Target, an aryl-sulfate sulfotransferase from Alphaproteobacteria: METAALAPVLDRRPIKRSVTIAGHATSISLEPMFWQGLQALAQEQGRSLASLVAAIDRIRGDNGLPSAIRQVLYARASERSEKRFSALSPIEPGSPPDH

Starting design, an 87-residue minibinder: SSDDEDDDGAEEKFRKMYESLKRNRKIYKENADEIIKARRSGPKATRKLLRKLGLSEEDIHYFFFLLSFFSPSQEDLLLAQFKALDN

The site is mostly helical. The target offers nonpolar side chains such as M33, F34 and Y74, several arginines, and a loop carrying V9 and L10. All structures and outcomes here come from computation, not from experiment. Every mutation is on the binder, and each candidate is compared with the current lead, initially the starting design.

## Candidate 1

Binder F14, in helix 1, rests against target F34 and Y74. True or false: F14→M strengthens predicted binding.

Prediction: False; binding weakens. No reliable pose emerges. A flexible methionine may be a poor substitute for a flat ring among aromatic neighbours.

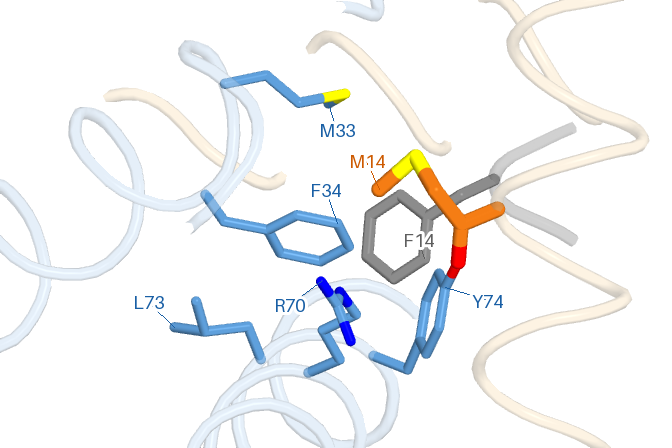
F14→M near target M33, F34, R70 and Y74, with the old side chain gray, the new one orange and target residues blue. Dashes in these pictures mark polar contacts in a single prediction; the text follows the consensus of the predictions, so the two can differ.

## Candidate 2

Binder D7, in a loop, hydrogen-bonds to target S67, touches Q71 and forms a salt bridge with R70. Judge D7→Q: does modelled binding drop?

Prediction: Yes, it drops. The binder's placement becomes uncertain, plausibly because neutral glutamine cannot supply the salt bridge.

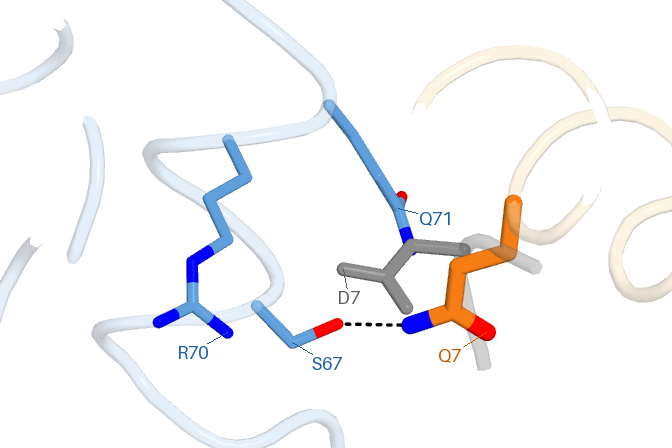
D7→Q beside target S67, R70 and Q71.

## Candidate 3

Binder S68, in helix 3, lies against target A77 and R80, with backbone hydrogen bonds to R76 and R80. How does S68→W affect computed affinity?

Prediction: Affinity decreases. The complex has no dependable pose. Tryptophan is probably too bulky where the helices approach so closely.

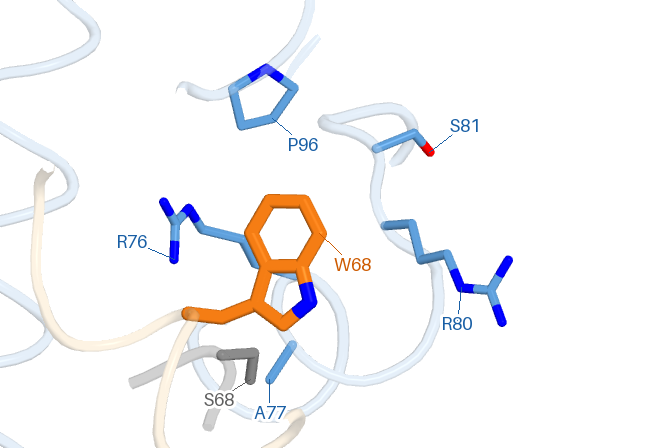
S68→W among target R76, A77, R80, S81 and P96.

## Candidate 4

Binder D6 grazes target N63, S67 and Q71, while D7 pairs with target R70. Binder F69 contacts target M33, G37 and A77, its backbone bonding to Q36. Would D6→L, D7→E and F69→R be a step backward?

Prediction: Yes, binding worsens greatly. No convincing pose remains. Arginine's charge in a nonpolar patch is a likely cause, though the mutations cannot be separated.

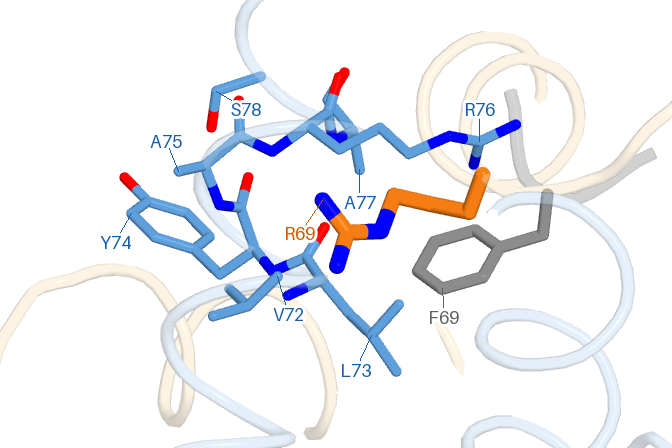
F69→R laid onto the earlier pose, near target L73, Y74, R76 and A77.

## Candidate 5

Besides F69 on target M33, G37 and A77, binder Q81 hydrogen-bonds to the backbone of target V9, and binder L85 touches target L10. Will F69→Y, Q81→M and L85→M let the modelled binder engage more strongly?

Prediction: No, far less strongly. The binder cannot be placed with confidence. Burying a hydroxyl at 69 or losing the amide at 81 could each contribute.

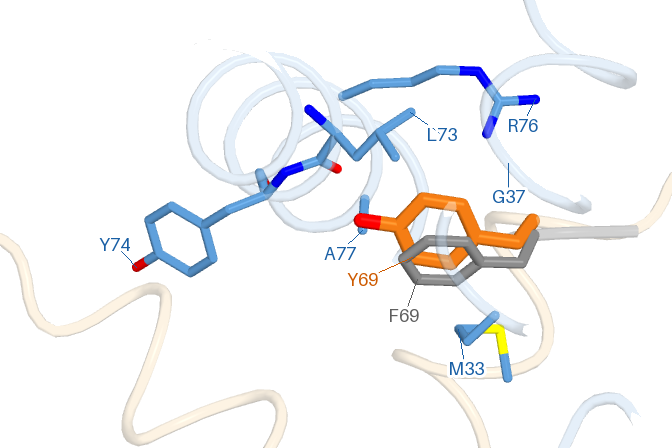
F69→Y overlaid on the earlier pose, near target M33, G37, L73 and A77.

## Candidate 6

Binder S41, P43 and H61, in helices 1, 2 and 3 respectively, make no steady target contact. Is predicted binding worse or better with S41→K, P43→D and H61→K?

Prediction: Better. D43 forms a salt bridge with target R84 and touches L88, K61 meets target F85, and K41 stays unengaged. Binder R47 also reaches target F85, although Y18 and Q81 lose hydrogen bonds. The wider interface probably explains the shared gain. This becomes the current lead.

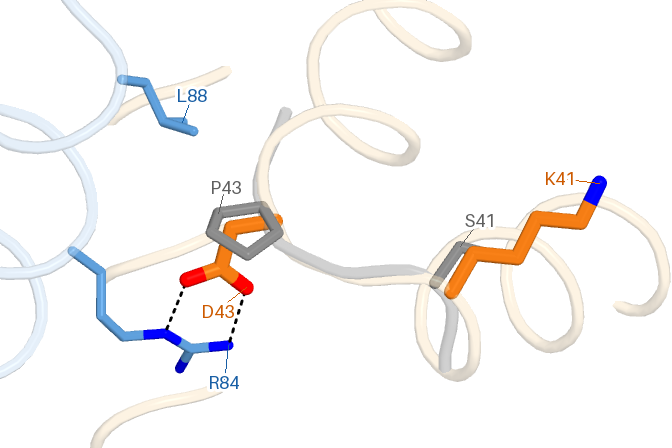
P43→D and S41→K with target R84 and L88, the old binder laid onto the new pose.

## Candidate 7

Binder L66, in helix 3, touches target M33. True or false: L66→F strengthens modelled binding.

Prediction: False; binding is essentially unchanged. The ring keeps target M33 and adds V9 and L10, so extra contact need not mean a gain. L66 stays.

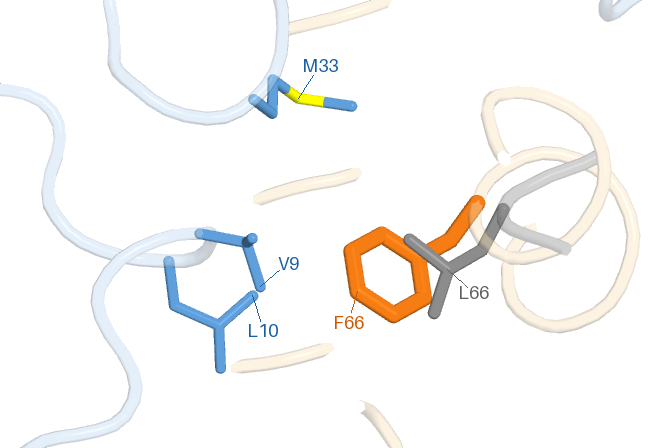
L66→F beside target V9, L10 and M33.

## Candidate 8

Binder F69 now nestles among target M33, F34, L73 and A77. Judge F69→M: does predicted binding drop?

Prediction: No, it climbs. M69 contacts target M33, L73 and A77 and makes a backbone hydrogen bond to R76. Binder Y18 regains its bond to target E31. A pliable nonpolar chain may fit better than a rigid ring. M69 joins the current lead.

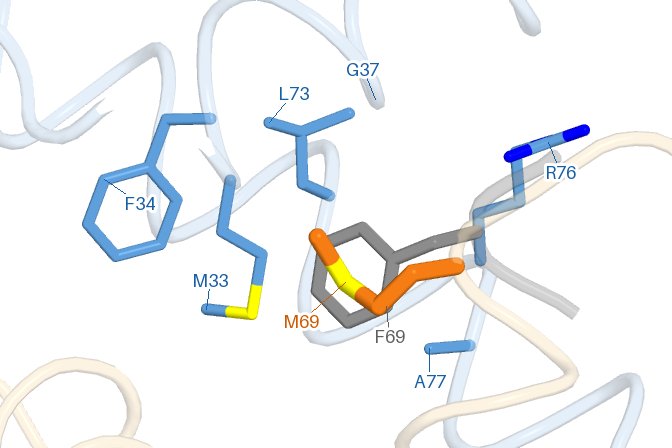
F69→M among target M33, F34, G37, L73, R76 and A77.

## Candidate 9

Binder K13 touches target Y74, and binder F64 covers target R84 and F85. Binder Q81 meets target P8 and bonds to the backbone of A7 and V9. What do K13→A, F64→L and Q81→F do to computed affinity?

Prediction: Affinity decreases. The pose shifts. A13 still touches target Y74, L64 loses steady contact, and F81 leans on target V9 and L10 without hydrogen bonds. The salt bridge from binder D43 also disappears. Any of these losses may matter.

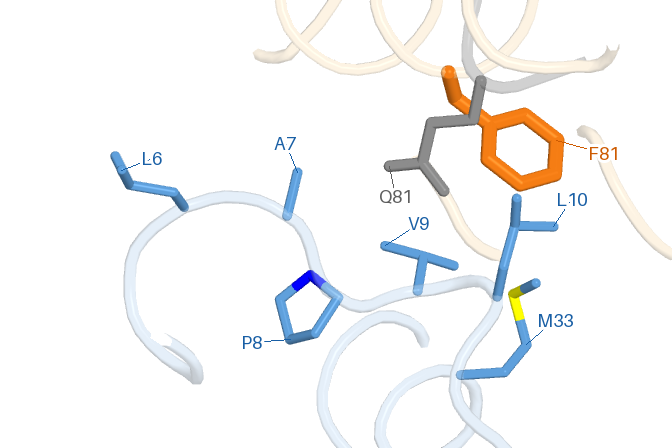
Q81→F near target L6 through L10 and M33.

## Candidate 10

Binder L78, in helix 4, rests on target V9. Would L78→I be a step backward?

Prediction: No, a step forward. I78 touches the same valine, and binder L67 loses contact with target R84, so the contacts do not explain the gain. The current lead takes I78.

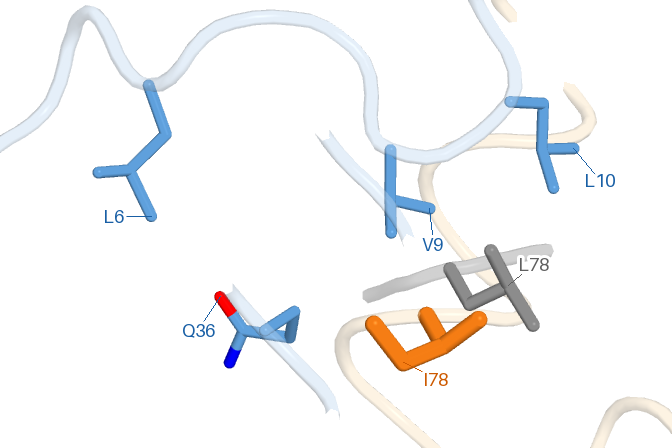
L78→I near target L6, V9, L10 and Q36.

## Candidate 11

Binder S71 brushes target A40, and binder L77 has no steady partner. Binder Q81 lies on target P8 and V9, bonding to the latter's backbone. Will S71→T, L77→E and Q81→N tighten the modelled interaction?

Prediction: No, it loosens. T71 settles on target A40, E77 skims A5, and N81 touches L6 without the hydrogen bond. Binder F70 and I78 both leave target V9, suggesting a poorer hold on that loop.

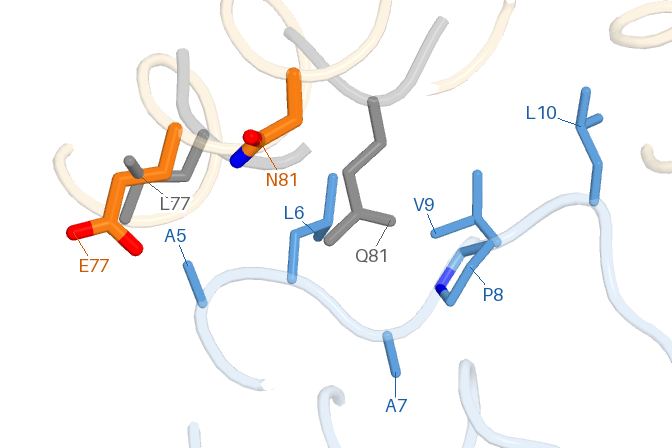
Q81→N and L77→E along target A5 through L10.

## Candidate 12

The current lead still has Q81 against target P8 and V9. Is predicted binding worse or better with Q81→N alone?

Prediction: Worse. N81 keeps its contact and hydrogen bond with target V9 but loses P8, and binder Y18 stops packing against target E31. The shorter amide may reach the loop less comfortably.

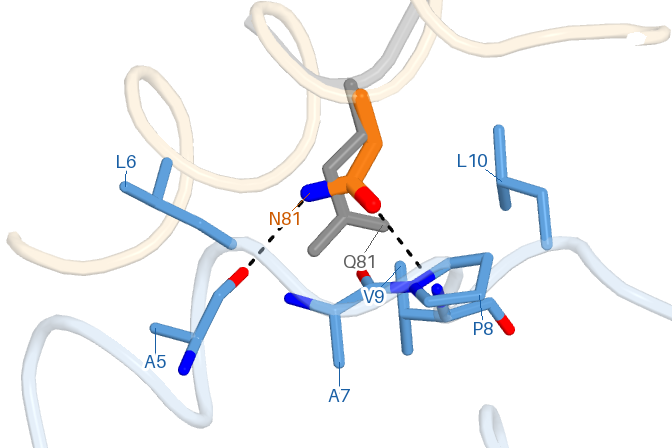
Q81→N along target A5 through L10.

## Candidate 13

Binder L77, in helix 4, has no lasting target contact. True or false: L77→E alone strengthens computed binding.

Prediction: False; binding gets weaker. E77 finds no partner either. Elsewhere, binder R39 approaches target R84, bringing positive charges together, so the cost may be indirect.

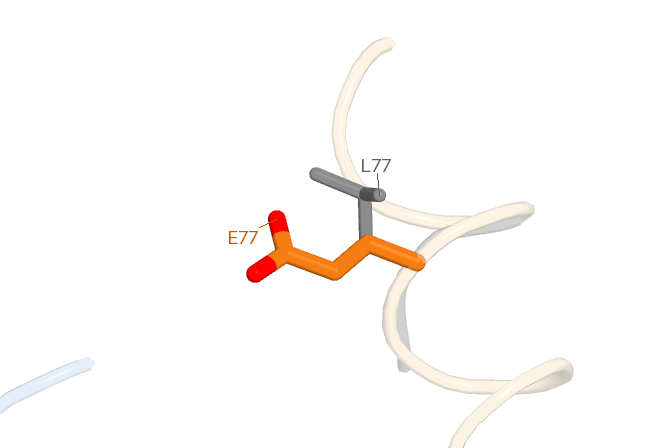
L77→E, with no target residue close enough to draw.

## Candidate 14

Binder L67 grazes target R84, and Q81 holds target P8 and V9. Binder S68 fits against target A77, R80 and S81, hydrogen-bonding with the last two. Judge L67→M, S68→G and Q81→N: does modelled binding drop?

Prediction: Yes, it drops sharply. M67 still only grazes target R84, G68 keeps just a backbone bond to R80, and N81 hardly reaches the target loop. Q81→N is already unfavorable alone, and glycine probably adds to the cost by removing packing and loosening the helix.

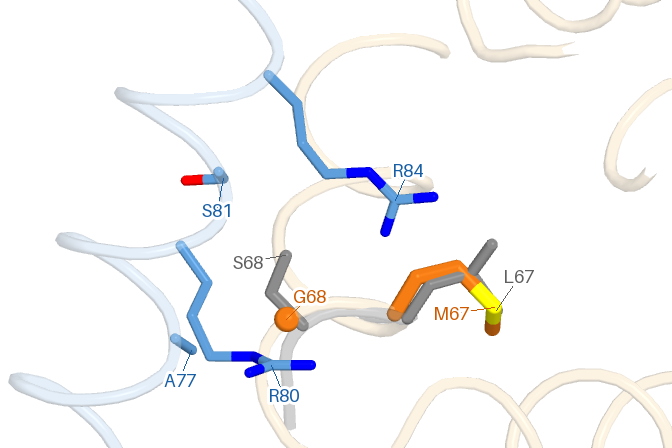
S68→G and L67→M near target A77, R80, S81 and R84.

## Candidate 15

Binder A10 touches target Q71 and Y74, binder R47 lies on target F85 and L88, and binder L79 has no steady contact. How do A10→P, R47→Y and L79→I affect predicted affinity?

Prediction: Affinity increases. P10 and Y47 keep the same partners, and I79 has none. Tyrosine may suit the nonpolar patch, and proline may steady the start of helix 1, but neither is tested alone. All three enter the current lead.

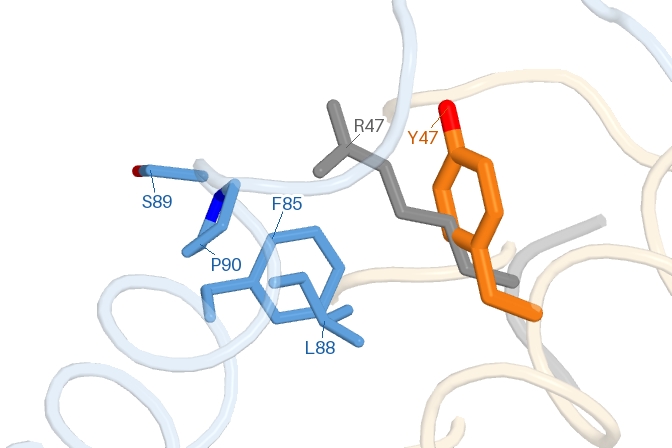
R47→Y near target F85, L88, S89 and P90.

## Candidate 16

In this updated lead, binder L77 still lacks a steady target contact. Would L77→E be a step backward here?

Prediction: Yes, binding worsens. E77 merely brushes target Q36, and binder R39 again nears target R84. The recurrence makes an indirect charge penalty plausible, though unproven.

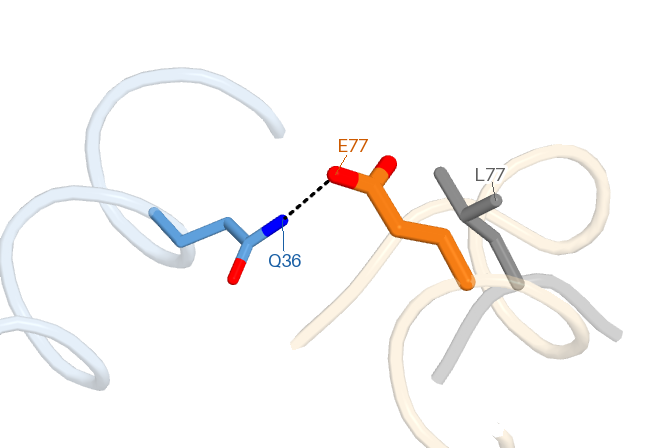
L77→E near target Q36.

## Candidate 17

Binder S71, in the loop after helix 3, only skims target A40, R76 and R80. Will S71→L let the modelled binder engage more strongly?

Prediction: Yes, more strongly. L71 lies across target A40, Q43 and E44, and binder Q81 gains a bond to the backbone of target A7. Leucine likely covers surface beyond serine's reach, including the nonpolar stems of polar side chains. It joins the current lead.

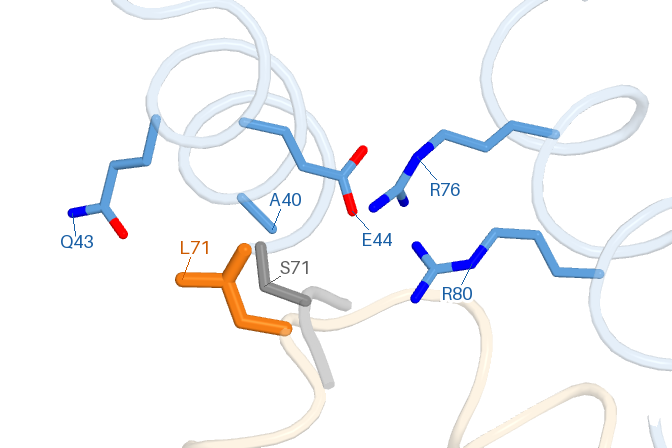
S71→L among target A40, Q43, E44, R76 and R80.

## Candidate 18

Binder G9 has no steady contact, S68 sits against target A77, R80 and S81, and binder L71 spans target A40, Q43 and E44. Is predicted binding worse or better with G9→S, S68→G and L71→T?

Prediction: Much worse. S9 makes no lasting contact, G68 retains only a backbone bond to target R80, and T71 reaches only A40. Shrinking two well-seated side chains is the likely cause, though their shares are unknown.

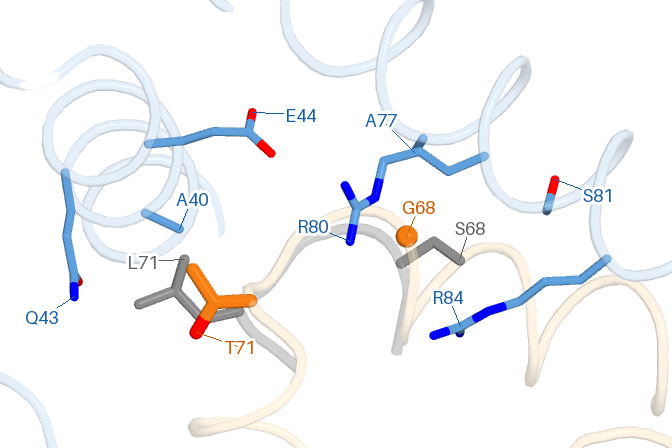
S68→G and L71→T near target A40, Q43, E44, A77, R80 and S81.

## What this target wants

The best design is candidate 17: SSDDEDDDGPEEKFRKMYESLKRNRKIYKENADEIIKARRKGDKATYKLLRKLGLSEEDIKYFFFLLSMFLPSQEDLIIAQFKALDN

It carries A10→P, S41→K, P43→D, R47→Y, H61→K, F69→M, S71→L, L78→I and L79→I. It is predicted to bind far better than the starting design, with a confidently modelled interface.

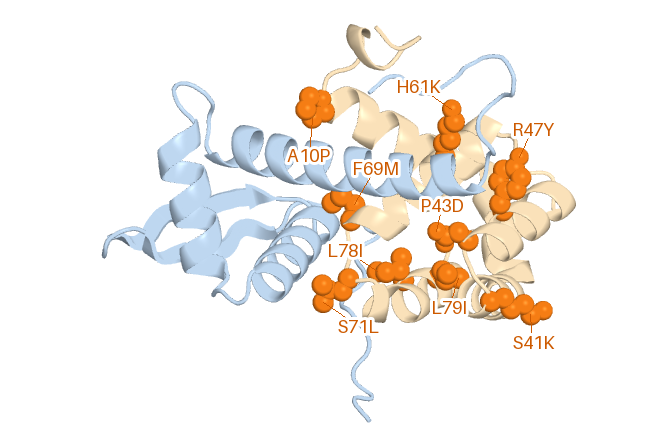
The final complex, with the target pale blue, the binder pale orange and side chains that differ from the start as orange spheres.

The predictions favor a nonpolar centre, with aromatic binder F14 against target F34 and Y74, and flexible binder M69 among target M33, F34, L73 and A77. Beside it, they favor a small serine at binder position 68 and a leucine at 71 that reaches target A40, Q43 and E44.

At one edge, the favored design puts glutamine at binder position 81 to hydrogen-bond with the target loop's backbone, and isoleucine at 78. At the other, binder Y47, K61 and F64 surround target F85, while binder D43 pairs with target R84, though none of these is tested alone. Target R70 also has an acidic partner: binder D7 at the start and E11 at the end.

The predictions argue against methionine at binder position 14, glutamine at 7, tryptophan at 68, glutamate at 77 and asparagine at 81. Glycine at 68 and arginine or tyrosine at 69 also look risky, but appear only in combination with other mutations.